The binder covered a patch of strands, loops and one helix on SpoVG, a putative bacterial septation protein. This surface mixed hydrophobic side chains with lysines, asparagines and exposed backbone.

Target sequence: MEVTEVRVFPVNEEKLKAYVTITFDDCFVVRDLKVINGNNGLFVAMPSKKRKDGTFKDTAHPLNNETRKMIEEKVLAEYEREIQRI

Starting minibinder, 74 residues: MSEEERKAVEAILKLAREDPERAADAAINLLLEVPSEEIYRALASELKRVAKKHSDQARYLVDRFENLWESYQS

Structure prediction before any mutation:
């Protein structure tokens, strides 16, 4: 299972730097990952949506550290390319 | 803290007992939406406690949660 596309949608906010959509094997899309500027640098959060009843529903999450690290690496690399594009 | 925010905090703390990594992701997302000291304080100590016993990734994500809060304070 490979990341085949990363789309970065930059936002003009201090902490939330971008929304991200990733595609696996050209056939499965996960939306609403986020690039976040923390005190010690950028990191990636998985989608998690607050429901109207106040509970949280995650929409997708990696099942192991290897997959999470791979996703974070690909996302941050594409984010860096996107902010340098102009 | 609103009733919706209180329910969200409770749901995250409940999730933390079973899946600290997902709870930390949810906590990060909540703090982005509502950058509140009350929310941070309600979550921080329990997330740190459960993550220490769980995994390196849980500890990393809780560290990211704390880093996000610290960035709001400066």
């Amino acid at each position: 299972m490979e990341v085949t596309e990363v789309r970065v949608f930059p936002v003009n906010e201090e902490k939330l730097k971008a929304y991200v959509t990733i595609t696996f094997d050209d056939c499965f899309v996960v939306r609403d990952l986020k690039v976040i500027n923390g005190n010690n640098g950028l990191f990636v959060a998985m989608p998690s949506k607050k429901r109207k009843d106040g509970t949280f529903k995650d929409t997708a999450h990696p099942l192991n550290n290897e997959t999470r690290k791979m996703i974070e690496e690909k996302v941050l690399a594409e984010y860096e390319r996107e902010i340098q594009r102009i | 803290m609103s009733e919706e925010e209180r329910k969200a905090v409770e749901a995250i703390l409940k999730l933390a007992r079973e899946d600290p990594e997902r709870a930390a992701d949810a906590a990060i997302n909540l703090l982005l939406e509502v950058p509140s000291e009350e929310i941070y304080r309600a979550l921080a100590s329990e997330l740190k406690r459960v993550a220490k016993k769980h995994s390196d990734q849980a500890r990393y994500l809780v560290d990211r949660f704390e880093n996000l809060w610290e960035s709001y304070q400066s």

All structures and binding outcomes here were computed predictions, not measurements.

Round 1. With E21K, the binder was predicted to bind far less avidly. E21, on binder helix 2, had only grazed target N65, and the variant had no reliable pose. A new positive charge near target R68 may have been unwelcome, but that faint contact did not explain so large a loss.

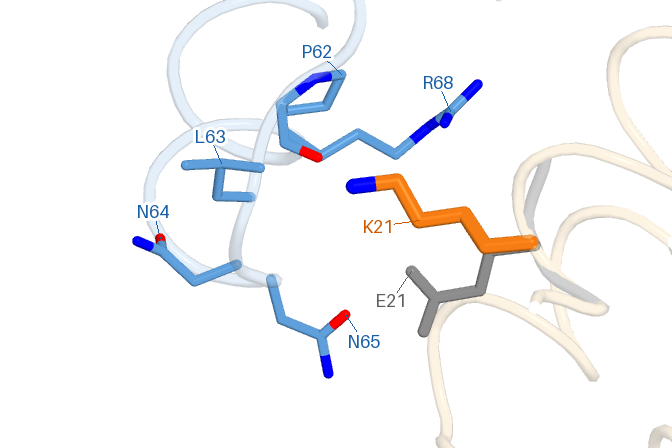
E21K overlaid on the earlier pose near target N65 and R68, with the old side chain gray, the new one orange and target residues blue. Throughout, dashed lines are the polar contacts of just the one model drawn; the text counts only contacts that most of the models share.

Round 2. With R22A in place, the modelled binder plausibly bound about the same. Shortening this helix 2 arginine removed a salt bridge to target D58 and most of its contact with target H61, which suggested that both were dispensable. R22 stayed.

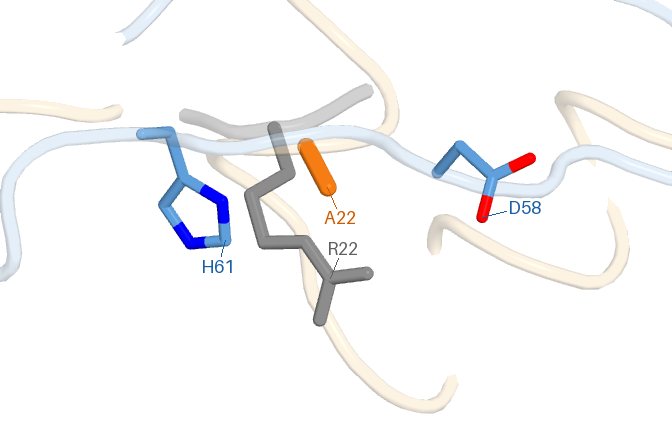
R22A beside target D58 and H61.

Round 3. The E33P variant's computed affinity declined relative to the running best. E33 had formed a salt bridge with target K50, and the variant could not be placed with confidence. Proline both removed the charge and probably strained helix 2.

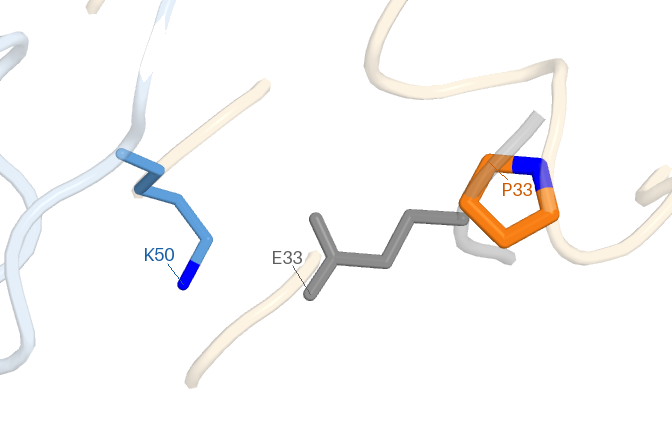
E33P beside target K50.

Round 4. With A8P+R22H+R64V, the binder was expected to bind far less avidly. Binder A8 had made a backbone hydrogen bond to target G54 and touched target F56, R22 had paired with target D58, and R64 had rested on target F43. No dependable pose emerged. Proline in helix 1 was a reasonable suspect, but the three effects could not be separated.

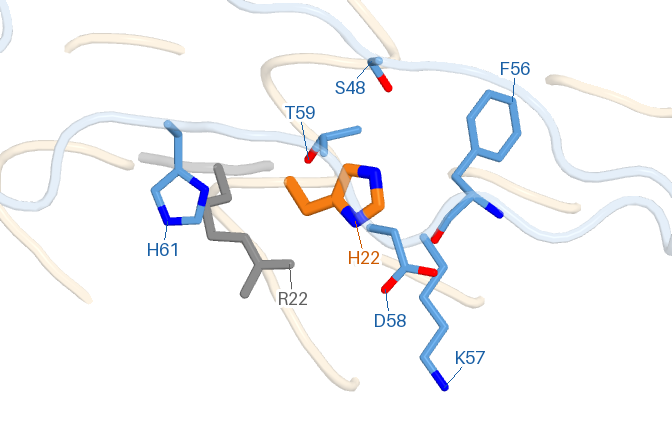
R22H near target F56, D58 and H61.

Round 5. With L32K in place, predicted binding was far worse. L32, on helix 2, had nestled against target L16 and I36, and the variant's placement was uncertain. A charged side chain presumably suited this hydrophobic spot poorly.

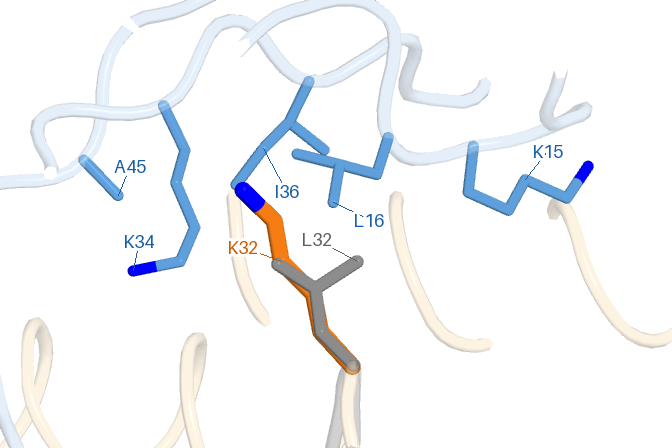
L32K overlaid on the earlier pose near target L16, K34 and I36.

Round 6. The Q57D variant's computed affinity fell below the running best. From helix 4, glutamine had lain against target N65 and R68. The shorter aspartate hydrogen-bonded to N65 but no longer reached R68. Elsewhere, binder D25 lost its hydrogen bond to the target M46 backbone, which may have added to the cost.

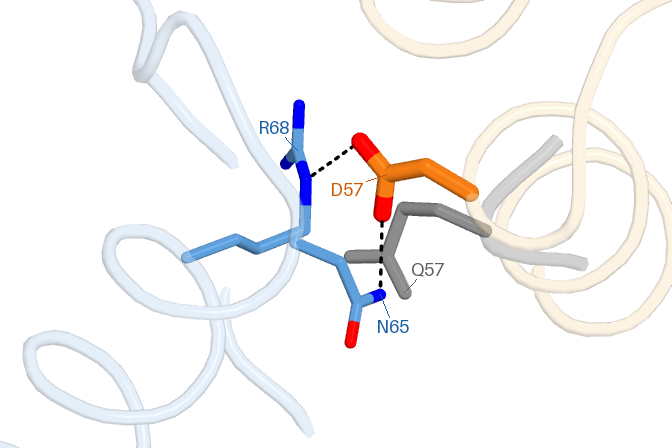
Q57D beside target N65 and R68.

Round 7. With I12L, the binder was predicted to bind more avidly. Both side chains reached from helix 1 to target F56, so leucine's shape may simply have fitted the ring better. Binder Q57 also gained hydrogen bonds to target R68 and the target P62 backbone, while binder N67 lost bonds to target N39 and N40. I12L was carried forward.

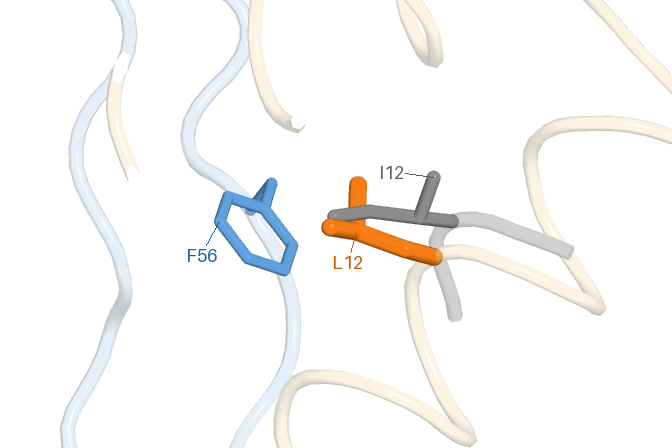
I12L beside target F56.

Round 8. With D56K in place, the modelled binder plausibly bound much as before. Either residue lay against target N65 from helix 4, so charge seemed to matter little here. D56 stayed.

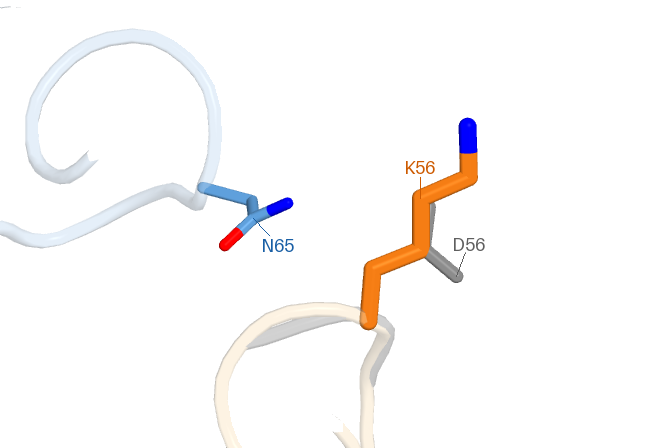
D56K beside target N65.

Round 9. The L30R variant's computed affinity dropped far below the running best. L30 had made no steady target contact, and the variant had no trustworthy pose, so contacts offered no explanation. Arginine may have disturbed how helix 2 packed within the binder itself.

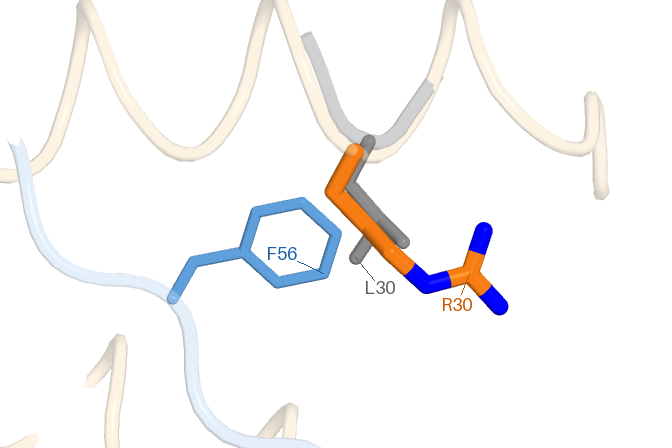
L30R with target F56.

Round 10. With S74Q, the binder was expected to bind about as avidly as before. At the binder's C-terminus, serine and glutamine alike only brushed target N39. The mutation was not kept.

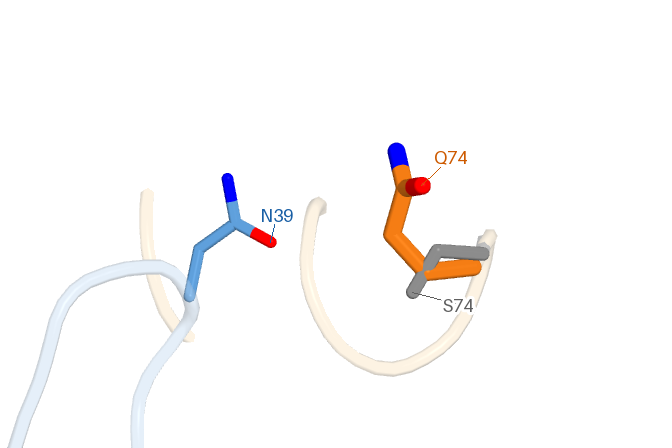
S74Q beside target N39.

Round 11. With S74Y in place, predicted binding was worse. Where serine had skimmed target N39, tyrosine lay against target K15 and I36, and the binder sat in a different pose. Accommodating the large ring may have cost more than its new contacts returned.

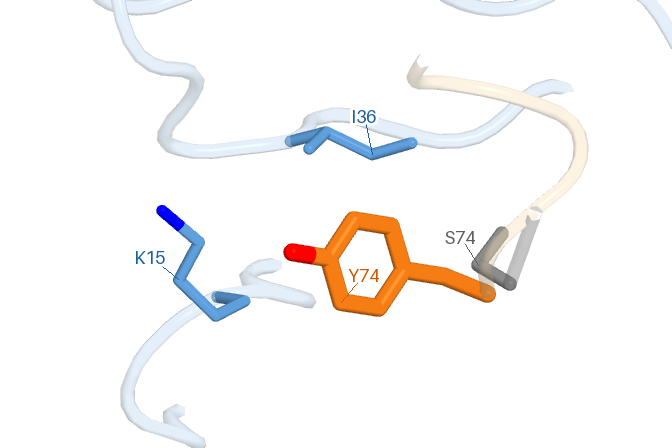
S74Y near target K15 and I36, with the old binder overlaid on the new pose.

Round 12. The A8D+D19S+S71A variant's computed affinity improved over the running best. On helix 1, A8 had by then been touching target K50; aspartate added a salt bridge to it and contact with target F56. Binder loop position 19 made no steady contact either way. On helix 4, A71 gave up serine's hydrogen bonds to target K15 but stayed against target K15, G38 and N39. The salt bridge was a possible cause, though no mutation was tested alone. All three were carried forward.

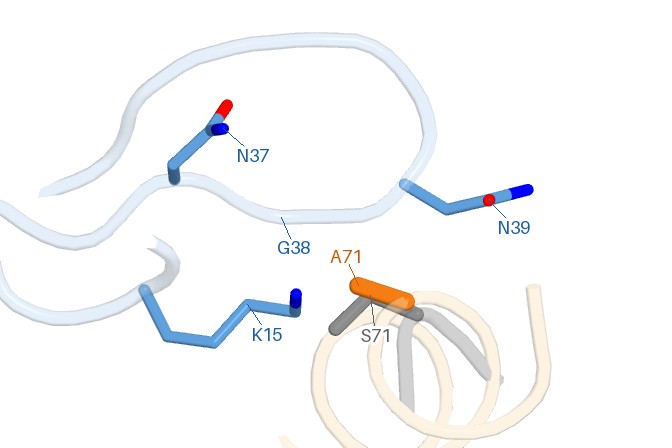
S71A near target K15, G38 and N39.

Round 13. With E70L, the binder was predicted to bind much as before. Glutamate and leucine both leaned on target N39 from helix 4, a contact that apparently needed no charge. E70 stayed.

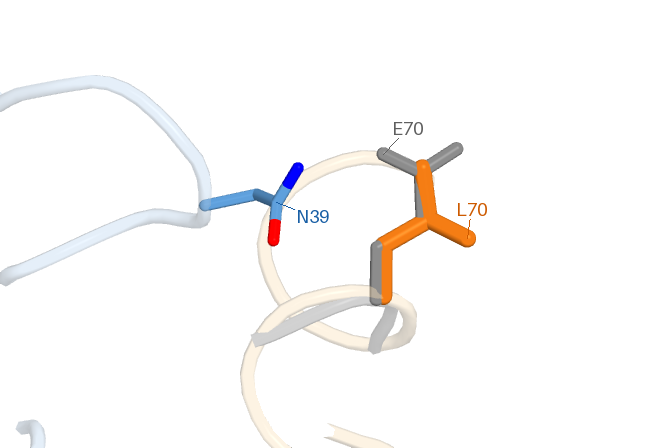
E70L beside target N39.

Round 14. With Y60D in place, modelled binding was worse. This helix 4 tyrosine had lain along R68 and K69 of the target helix and hydrogen-bonded to its E72. Aspartate bonded to target N65 instead. Binder R64 gained a salt bridge to target E72, but that seemingly did not replace the ring's reach and packing.

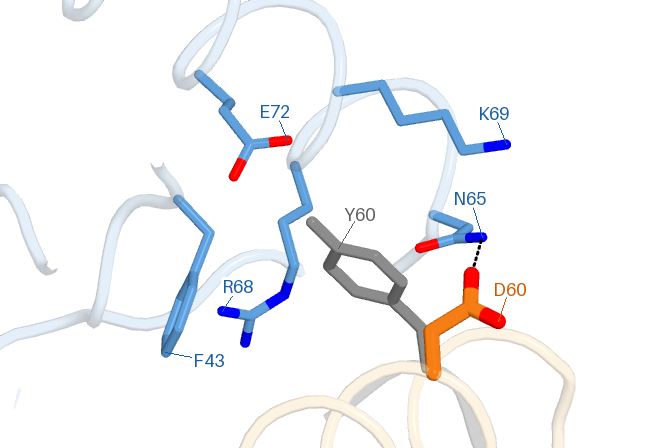
Y60D near target N65, R68, K69 and E72.

Round 15. The Q57D+Y60K+R64M variant's computed affinity declined steeply relative to the running best. Binder D57 contacted target N65 but lacked glutamine's hydrogen bonds to target P62 and R68. Binder K60 lost the tyrosine's contacts and scarcely reached target N65, while M64 still rested on target F43. The loss probably reflected a looser hold on the target helix, though each mutation's share was unknown.

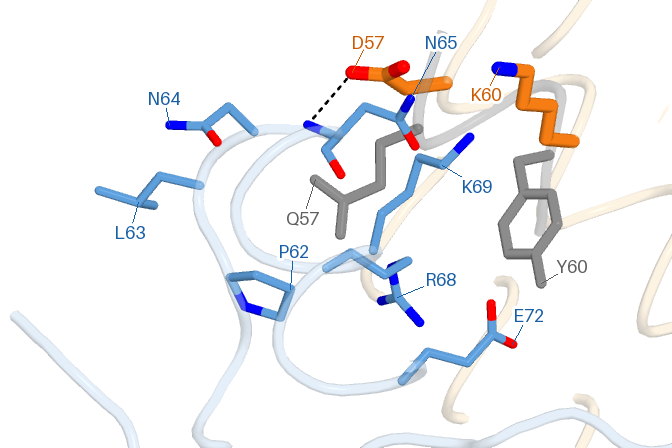
Q57D+Y60K near target P62, N65, R68 and E72.

Round 16. With L61I, the binder was expected to bind more avidly. Leucine on helix 4 had touched target R68; isoleucine kept that contact and also reached target F43, perhaps because its branching filled the space beside the ring. Binder Y60 gained packing against target E72, and binder N67 shifted toward target N40. L61I was carried forward.

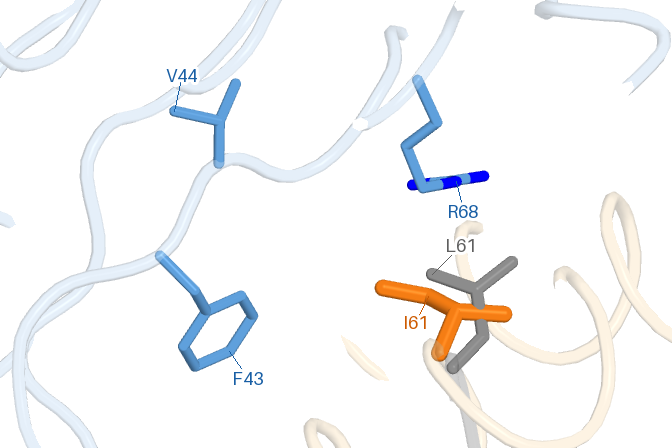
L61I near target F43, V44 and R68.

Round 17. With D25Q in place, predicted binding was far worse. From helix 2, aspartate had hydrogen-bonded to the target M46 backbone and formed a salt bridge with target R68. Glutamine kept a bond to that backbone and touched target A45, but offered R68 only a hydrogen bond. The negative charge therefore appeared important.

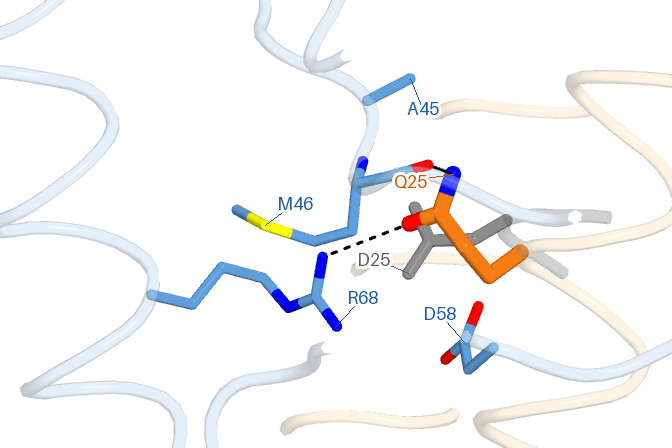
D25Q near target A45, M46 and R68.

Round 18. The N29S+Y60E+I61L variant's computed affinity fell far below the running best. On helix 2, serine lost the asparagine's hydrogen bonds to target K34 and the target M46 backbone. Binder E60 bonded to target N65 but put a like charge near target E72, and L61 gave up target F43. Any of these could have contributed.

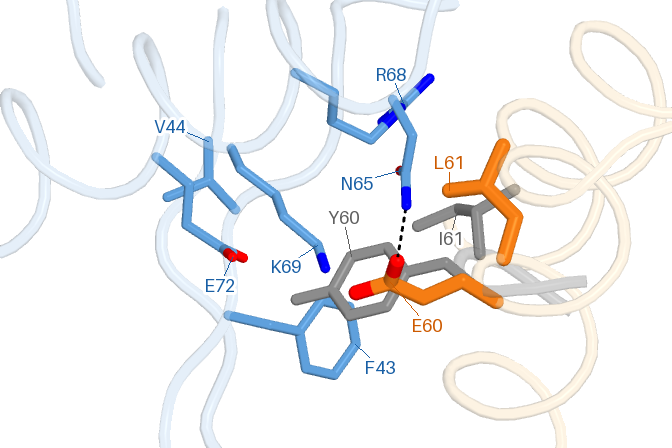
Y60E+I61L near target F43, N65, R68 and E72.

Round 19. With R22M, the binder was predicted to bind about as before. Methionine kept the arginine's contact with target H61 and added target K57. As with alanine, the positive charge seemed unnecessary. R22 stayed.

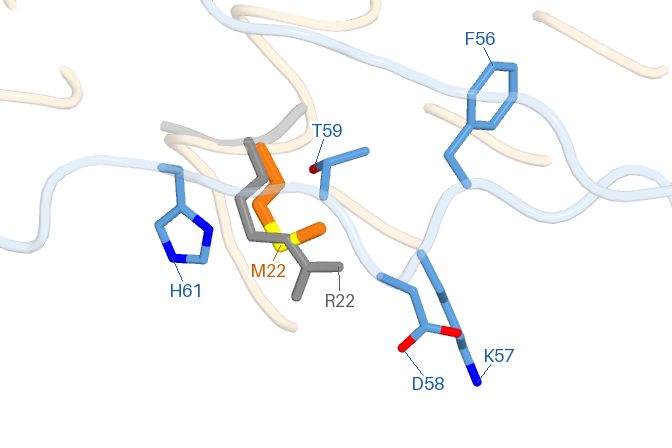
R22M near target K57 and H61.

The best design overall came from round 16 and carried A8D+I12L+D19S+L61I+S71A. It was predicted to bind far better than the start, with a confidently modelled interface.

Final sequence: MSEEERKDVEALLKLARESPERAADAAINLLLEVPSEEIYRALASELKRVAKKHSDQARYIVDRFENLWEAYQS

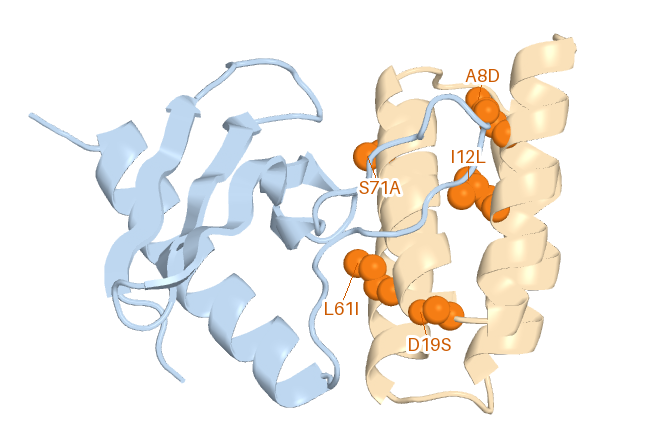
The final complex, with the target pale blue, the binder pale orange and side chains that differ from the start as orange spheres.

The predictions favored a binder whose helix 2 offered an acidic D25 to target R68 and the target M46 backbone, and a hydrophobic L32 to target I36. Binder N29 added hydrogen bonds, though it was never changed alone. On helix 1, leucine suited position 12 beside target F56, and an acidic D8 facing target K50 belonged to a favorable combination. On helix 4, the models preferred a long polar Q57 and an aromatic Y60 against the target helix, with a branched I61 reaching target F43.

Binder positions 22, 56 and 70 tolerated the single mutations tried, and position 74 accepted glutamine. The predictions disfavored a positive charge at binder position 21, 30 or 32, loss of the charge at 25, aspartate at 57 or 60, proline at 33 and a bulky tyrosine at the C-terminus.